The starting design was a 119-residue nanobody modelled against a bacterial hydroxylase. Its CDR3 loop made most of the contacts, while CDR2 and part of the framework rested against a target strand and the loop that follows it. All structures and binding effects described here were computed, not measured.

Target sequence: MKKSIQVNYLEIITPNVDQVCTSYSETLQVSFSEAIAELGGARTAALNSGDTLGIRTPMHDAEEPTTRPYYLVDDIKITVSEAENSGAQVLVPPMKTSHRSQCAIVSFDSIQNGFWQV

Starting nanobody: QWQLVESGGGLVQAGGSLRLSCTASGFIFTDYSMGWYRQTAGNEREWVAFIYTDGNTAYADSVKGRFTISRDNAKNTVYLQMNSLKPEDTAVYYCAAVRMSINAYDQYWGQGTPVTVSS

Structure prediction before any mutation:
Amino acid sequence: MKKSIQVNYLEIITPNVDQVCTSYSETLQVSFSEAIAELGGARTAALNSGDTLGIRTPMHDAEEPTTRPYYLVDDIKITVSEAENSGAQVLVPPMKTSHRSQCAIVSFDSIQNGFWQV
Amino acid sequence: QWQLVESGGGLVQAGGSLRLSCTASGFIFTDYSMGWYRQTAGNEREWVAFIYTDGNTAYADSVKGRFTISRDNAKNTVYLQMNSLKPEDTAVYYCAAVRMSINAYDQYWGQGTPVTVSS
Repeated sequence: MKKSIQVNYLEIITPNVDQVCTSYSETLQVSFSEAIAELGGARTAALNSGDTLGIRTPMHDAEEPTTRPYYLVDDIKITVSEAENSGAQVLVPPMKTSHRSQCAIVSFDSIQNGFWQV
Repeated sequence: QWQLVESGGGLVQAGGSLRLSCTASGFIFTDYSMGWYRQTAGNEREWVAFIYTDGNTAYADSVKGRFTISRDNAKNTVYLQMNSLKPEDTAVYYCAAVRMSINAYDQYWGQGTPVTVSS
């Protein structure tokens, strides 16, 4: 690859947002924002690396608590195609999330991952 | 309470057509992209067709030109028109509601409707 791949966002889904935010604040010495509606109500903290931690509640009763990493990629269509060729399942094909960015969700053996293209 | 109810599955001869429907309730339908997925025994669900909130569509290569996804926002319903069916299309078909913003992904599944395509 010509360019390094980064995990730039870690999404944490928990029914206990404020408690988990407090645990992270105390453990990692970070500060969390107020809830951000555009991020599904997530509260976010910037890490020293420049990556972001986001903590939100499940959006409905069937959404299980989990964590989901999001990777920045140069070409999301190629990345998703290569993931499929490796045996991964596409859950969300590349879709626009803003003017310039796209996101996809792919499952590697039931482990969900996000890919971003900016 | 969120609900997605699929219908329209059944037995059809190869080369035939079926139209699947999925009716949604309990959430704001127009906030969600909708997708159709299928699953055969022993395998993970695979994406088939996707329709975004703006009406744009995407298809898996295996169904392009044969399947058409559409939505009727007034009826809270998404459709999958399946033409030129092949035995390889035999699966349980699932509807899903998907909401994605920057760094926030959510999905909800229906119960599935079986489709069998005989030779």

Residues are numbered sequentially along each chain, with no antibody numbering scheme. The binder's Tyr37, Trp47, Phe50 and Tyr52 lined the target's stretch from Val90 to Met95. In CDR3, Met100 and Tyr105 met the target's Val92 and Ile105, and the Tyr105 backbone hydrogen-bonded to target Arg56 and Arg68.

## Tyr108Trp

The binder's Tyr108, in CDR3, lay against target His60 and Ala62. With tryptophan there, the predicted grip was about the same, so tyrosine stayed. The new ring touched only His60, suggesting that the Ala62 contact mattered little.

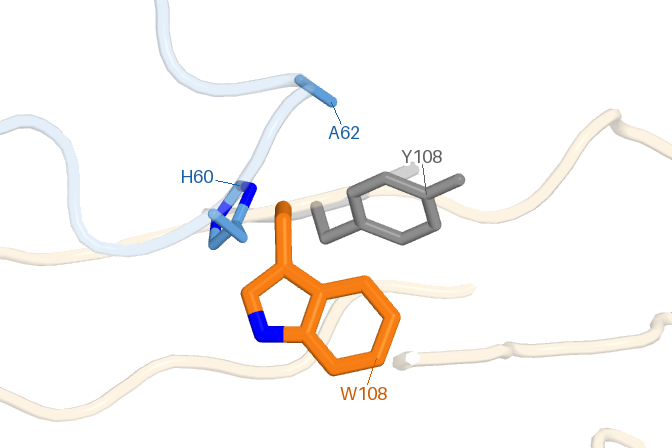
Tyr108Trp, with the old side chain in gray, the new one in orange, and target His60 and Ala62 in blue. These views use one predicted model apiece and draw its polar contacts as dashes; a bond that most other predictions lack is treated as absent in the text.

## Phe50Trp

Phe50, in CDR2, rested on target Pro93 and Met95. Tryptophan produced weaker predicted binding. The mutant could not be placed reliably, perhaps because the larger ring did not fit.

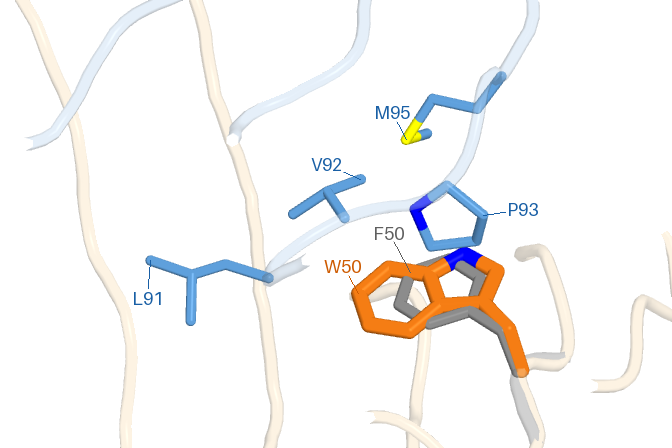
Phe50Trp laid onto the earlier design's pose, near target Pro93 and Met95.

## Asn103Gly

Asn103, in CDR3, touched target Tyr9 and Trp116 and hydrogen-bonded to the latter. The model said glycine left the interface about as strong. It only grazed target Tyr9, Glu11, Leu39 and Tyr70, so asparagine, which stayed, had probably offered little net benefit.

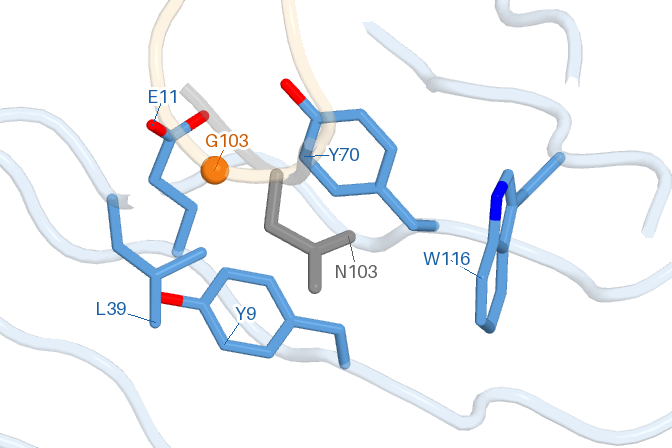
Asn103Gly among target Tyr9, Glu11, Leu39, Tyr70 and Trp116.

## Asn103Ser

Serine offered a short hydroxyl side chain where asparagine met target Tyr9 and Trp116. This was predicted to reduce affinity. No dependable pose emerged, leaving it unexplained why serine fared worse than glycine.

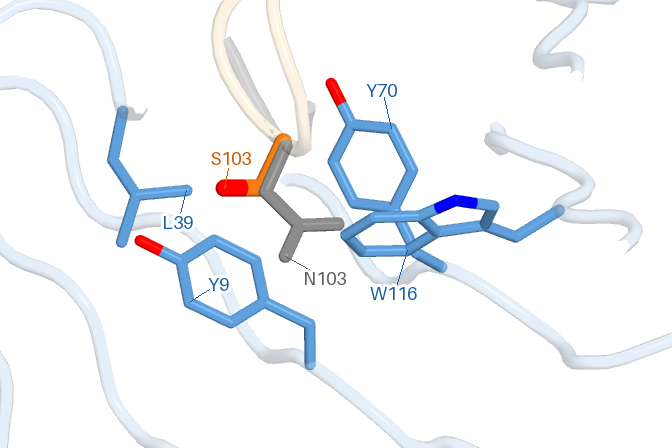
Asn103Ser near target Tyr9, Tyr70 and Trp116.

## Phe50Val

Valine replaced the binder's ring on target Pro93 and Met95. The computed grip loosened sharply, and the pose was uncertain. Although hydrophobic, valine may be too short to cover that surface.

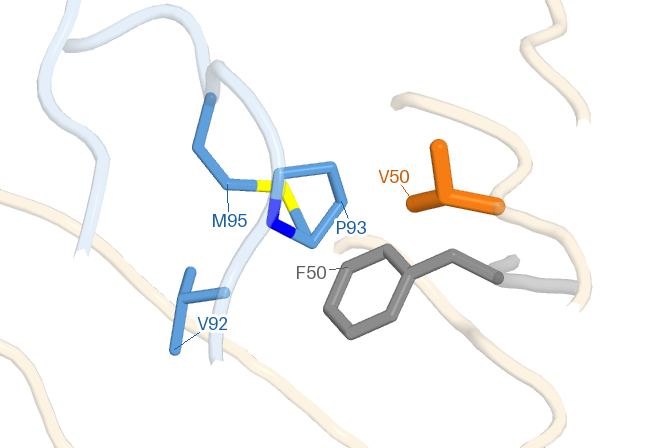
Phe50Val beside target Val92, Pro93 and Met95.

## Ile102Leu

Ile102, in CDR3, sat against target Leu39 and Trp116. Leucine left predicted binding essentially unaltered and was not kept. It held Leu39 but lost Trp116, while the binder's Asn103 gained a backbone hydrogen bond to target Tyr70, possibly an even trade.

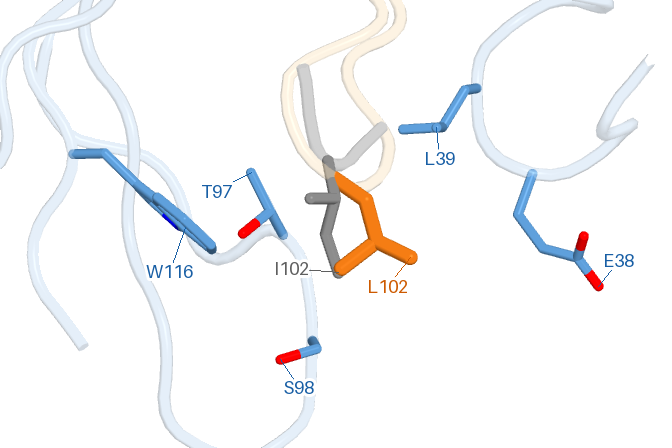
Ile102Leu near target Leu39 and Trp116.

## Phe50Tyr

Tyrosine added a hydroxyl to the binder's ring facing target Pro93 and Met95. In the model, this greatly weakened the interface. There was no trustworthy pose to inspect, but burying an unpartnered hydroxyl could be costly.

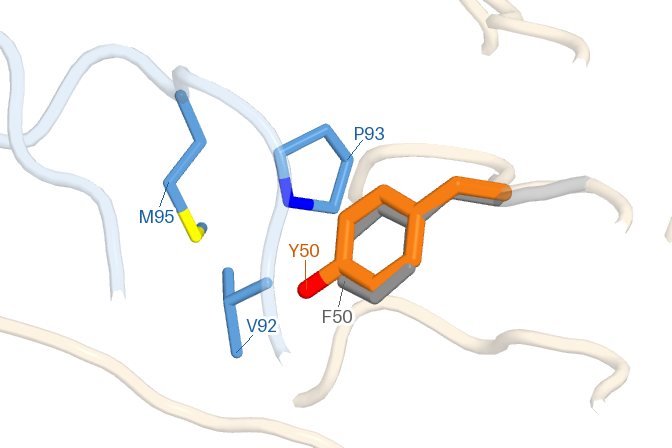
Phe50Tyr beside target Val92, Pro93 and Met95.

## Asp106Lys

Asp106, in CDR3, touched target Met59, hydrogen-bonded to His60 and sat near the similarly charged Glu63. Lysine was predicted to lower affinity, and its pose was unresolved. Reversing the charge might seem attractive, but the long side chain may have been unable to replace the His60 bond.

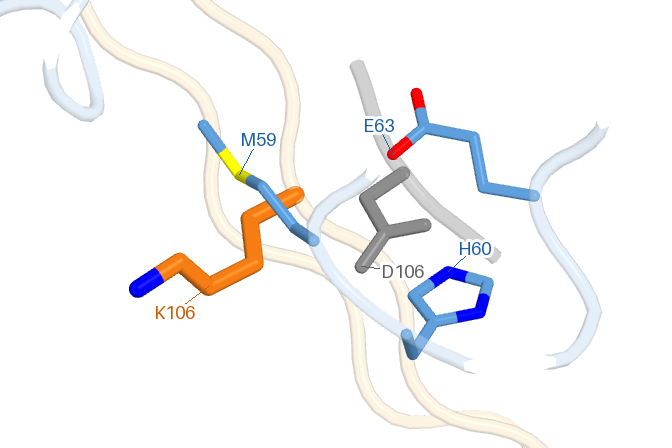
Asp106Lys with target Met59, His60 and Glu63.

## Phe50Lys

Lysine took the place of the binder's phenyl ring on target Pro93 and Met95. The predicted grip became far looser, with no settled pose. A flexible, charged chain probably suits this nonpolar patch poorly.

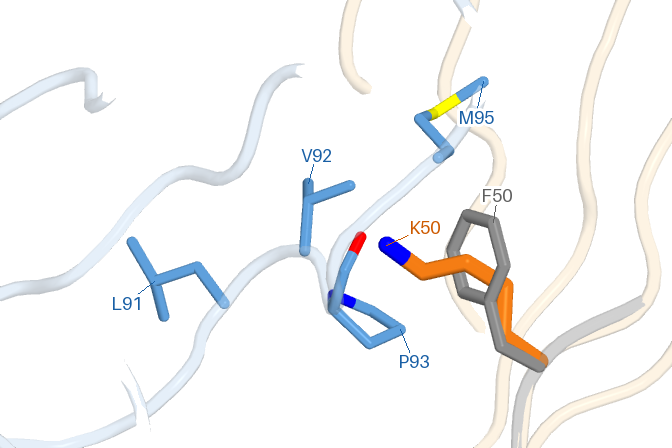
Phe50Lys laid onto the earlier design's pose, near target Pro93 and Met95.

## Asn103Leu

Leucine put a hydrocarbon of similar size where Asn103 touched target Tyr9 and bonded to Trp116. It produced tighter predicted binding, and this mutant replaced the start as the working design.

Leu103 nestled against target Tyr9, Tyr70 and Trp116. The binder's Tyr105 gained a backbone hydrogen bond to target Glu11, though its neighbors Met100 and Ile102 shed some contacts. The aromatic pocket seems to reward nonpolar bulk, which neither glycine nor serine supplied.

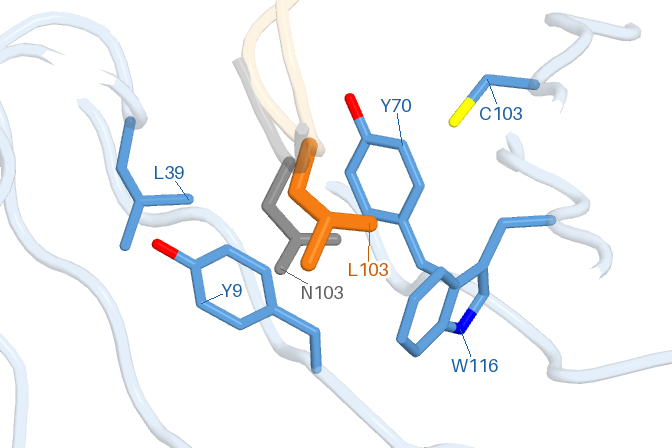
Asn103Leu among target Tyr9, Tyr70 and Trp116.

## Asp106Tyr

Tyrosine replaced the binder's aspartate beside target Met59, His60 and Glu63. The model said the interface weakened, and it offered no clear pose. Any benefit of removing the charge may have been outweighed by the ring's bulk.

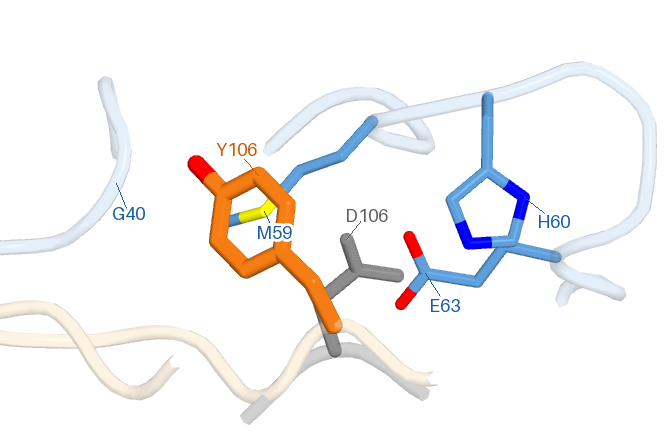
Asp106Tyr laid onto the earlier design's pose, near target Met59, His60 and Glu63.

## Phe50Lys alongside Leu103

Lysine again replaced the ring on target Pro93 and Met95, now in the binder carrying Leu103. The predicted loss of affinity was large and the placement unreliable. The improved CDR3 apparently could not make up for losing Phe50.

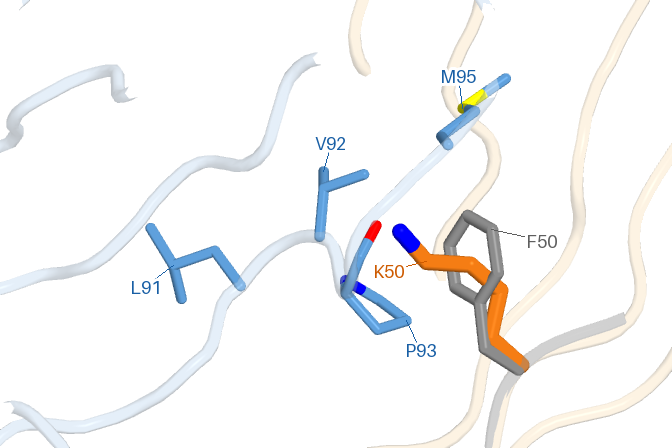
Phe50Lys overlaid on the earlier design's pose, with target Leu91, Val92, Pro93 and Met95.

## Ala104Trp

Ala104, in CDR3, touched target Leu39. With tryptophan there, the computed grip loosened. The new side chain reached target Leu39, Gly40 and Met59 and hydrogen-bonded to the Glu38 backbone. However, the binder's Ile102, Tyr105 and Tyr108 lost their links to target Leu39, Glu11 and Ala62, respectively. Making room for the ring probably displaced its neighbors.

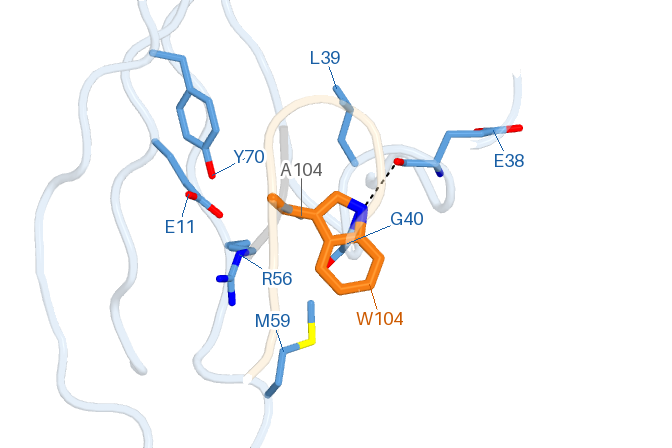
Ala104Trp near target Glu38, Leu39, Gly40 and Met59.

## Gln107Ile

Gln107, in CDR3, hydrogen-bonded through its backbone to target His60. Isoleucine gave tighter predicted binding and joined the working design. It only brushed His60, but the binder's Ile102 gained a backbone-to-backbone hydrogen bond with target Glu38. The benefit may be indirect, with the branched side chain steadying the loop.

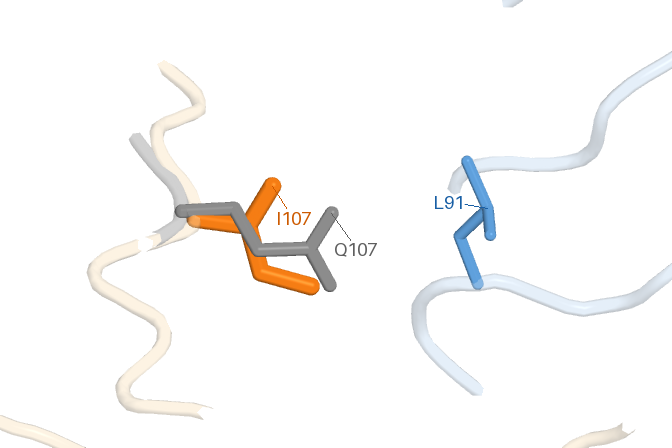
Gln107Ile shown with target Leu91.

## Ile102Pro

The binder's Ile102 now touched target Leu39 and Thr97, besides bonding to Glu38. The model found proline about equally good, and isoleucine stayed. Proline, which has no backbone NH, kept only Thr97, and the binder's Ser101 also lost its bond to Glu38. Added loop rigidity may have offset those losses.

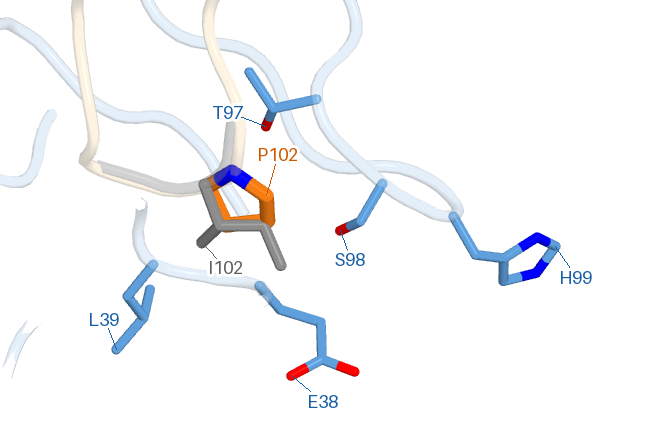
Ile102Pro near target Glu38, Leu39 and Thr97.

## Ser101Leu

Ser101, in CDR3, hydrogen-bonded to the backbone of target Glu38. Leucine was predicted to enhance affinity and was carried forward. It gave up that bond and made only glancing contact with target Glu38, Gly40, Met59 and Thr97, so the contacts do not explain the gain.

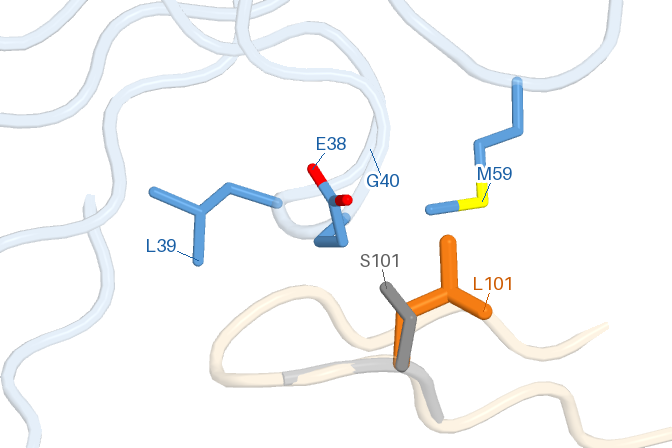
Ser101Leu near target Glu38, Gly40 and Met59.

## Asp106Glu

The binder's Asp106 lay against target Met59, His60 and Glu63, still bonded to His60. Lengthening it to glutamate kept the predicted grip much as it was, and the mutation was not adopted. Glu106 touched only Met59, while the binder's Tyr105 gained a hydrogen bond to target Arg68. Less repulsion from Glu63 may have balanced the lost His60 bond.

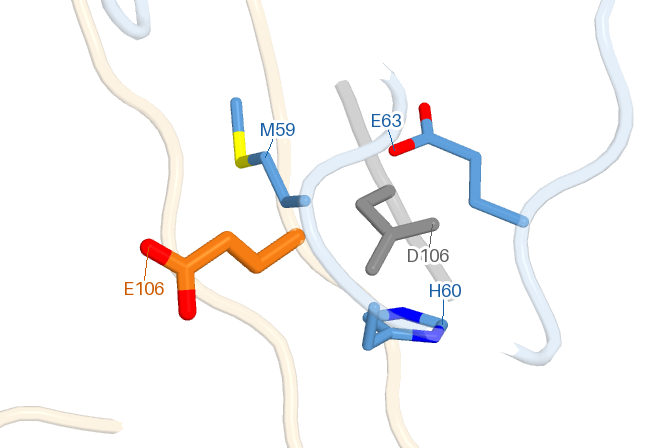
Asp106Glu with target Met59, His60 and Glu63.

## Asp106Thr

Threonine put a small, neutral side chain where aspartate bonded to target His60 and faced Glu63. The result was tighter computed binding, and the mutant became the working design.

Thr106 kept contact with target Met59 and His60 and hydrogen-bonded to both His60 and Glu63. It probably turned a repulsion into an attraction while staying compact, unlike lysine, tyrosine or glutamate.

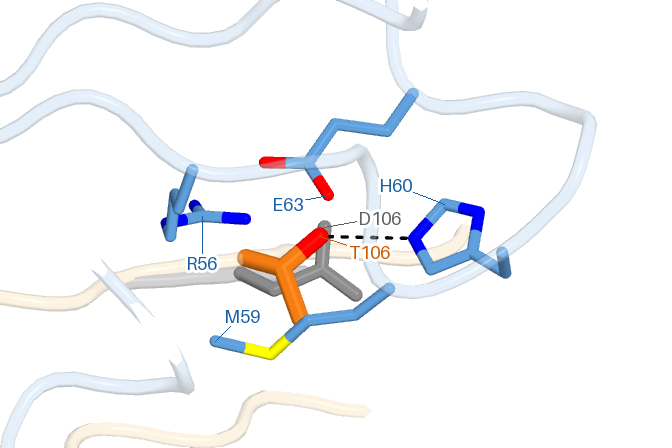
Asp106Thr with target Arg56, Met59, His60 and Glu63.

## Ile107Asp

In the working design, Ile107 now made a backbone hydrogen bond to target His60. The model said aspartate weakened the interface, so isoleucine stayed. The backbone bond survived, but the binder's framework Glu44 lost hydrogen bonds to target Ser107 and Ser110 and came near the negative Asp109. The new charge may have shifted how the whole nanobody sat.

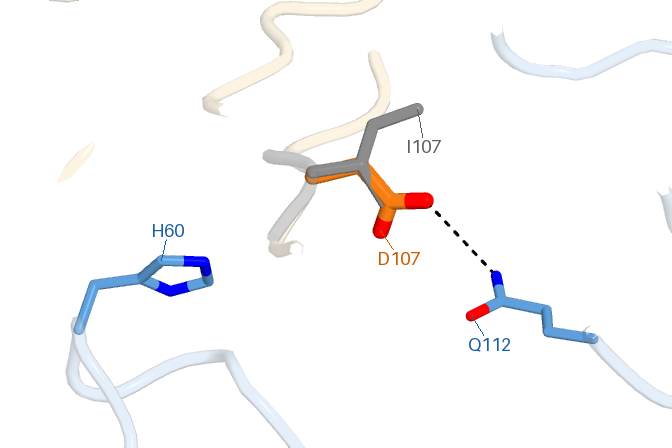
Ile107Asp with target His60 and Gln112.

## What the target wants

The best design in the series combined Ser101Leu, Asn103Leu, Asp106Thr and Gln107Ile. Its predicted binding was far better than the start's, and its interface was modelled with confidence.

Final nanobody: QWQLVESGGGLVQAGGSLRLSCTASGFIFTDYSMGWYRQTAGNEREWVAFIYTDGNTAYADSVKGRFTISRDNAKNTVYLQMNSLKPEDTAVYYCAAVRMLILAYTIYWGQGTPVTVSS

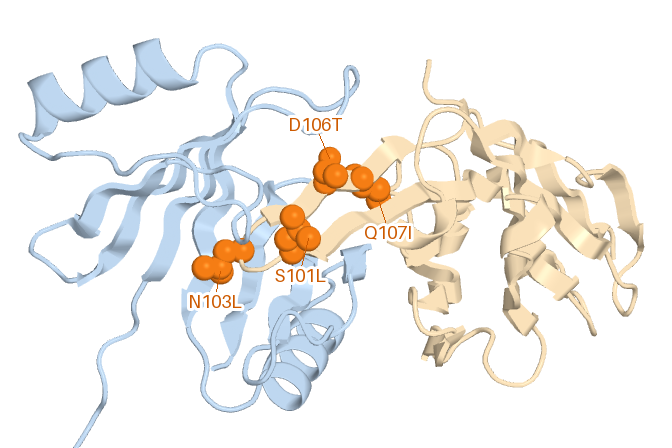
The final complex, with the target in pale blue, the binder in pale orange and the side chains that differ from the start as orange spheres.

The predictions favor phenylalanine at binder position 50, against target Pro93 and Met95, where every replacement tried did worse. They favor leucine at 103, among target Tyr9, Tyr70 and Trp116, and a small, neutral hydrogen-bonding residue at 106, beside target His60 and Glu63. Leucine at binder position 101 and isoleucine at 107 are also preferred, for less clear reasons.

The binder's Tyr37, Trp47, Tyr52, Met100 and Tyr105 supported the interface in both the starting and final designs, but were never varied. Positions 102 and 108 tolerated the substitutions tried. The predictions argue against serine at 103, a bulky ring at 104, lysine or tyrosine at 106, and aspartate at 107.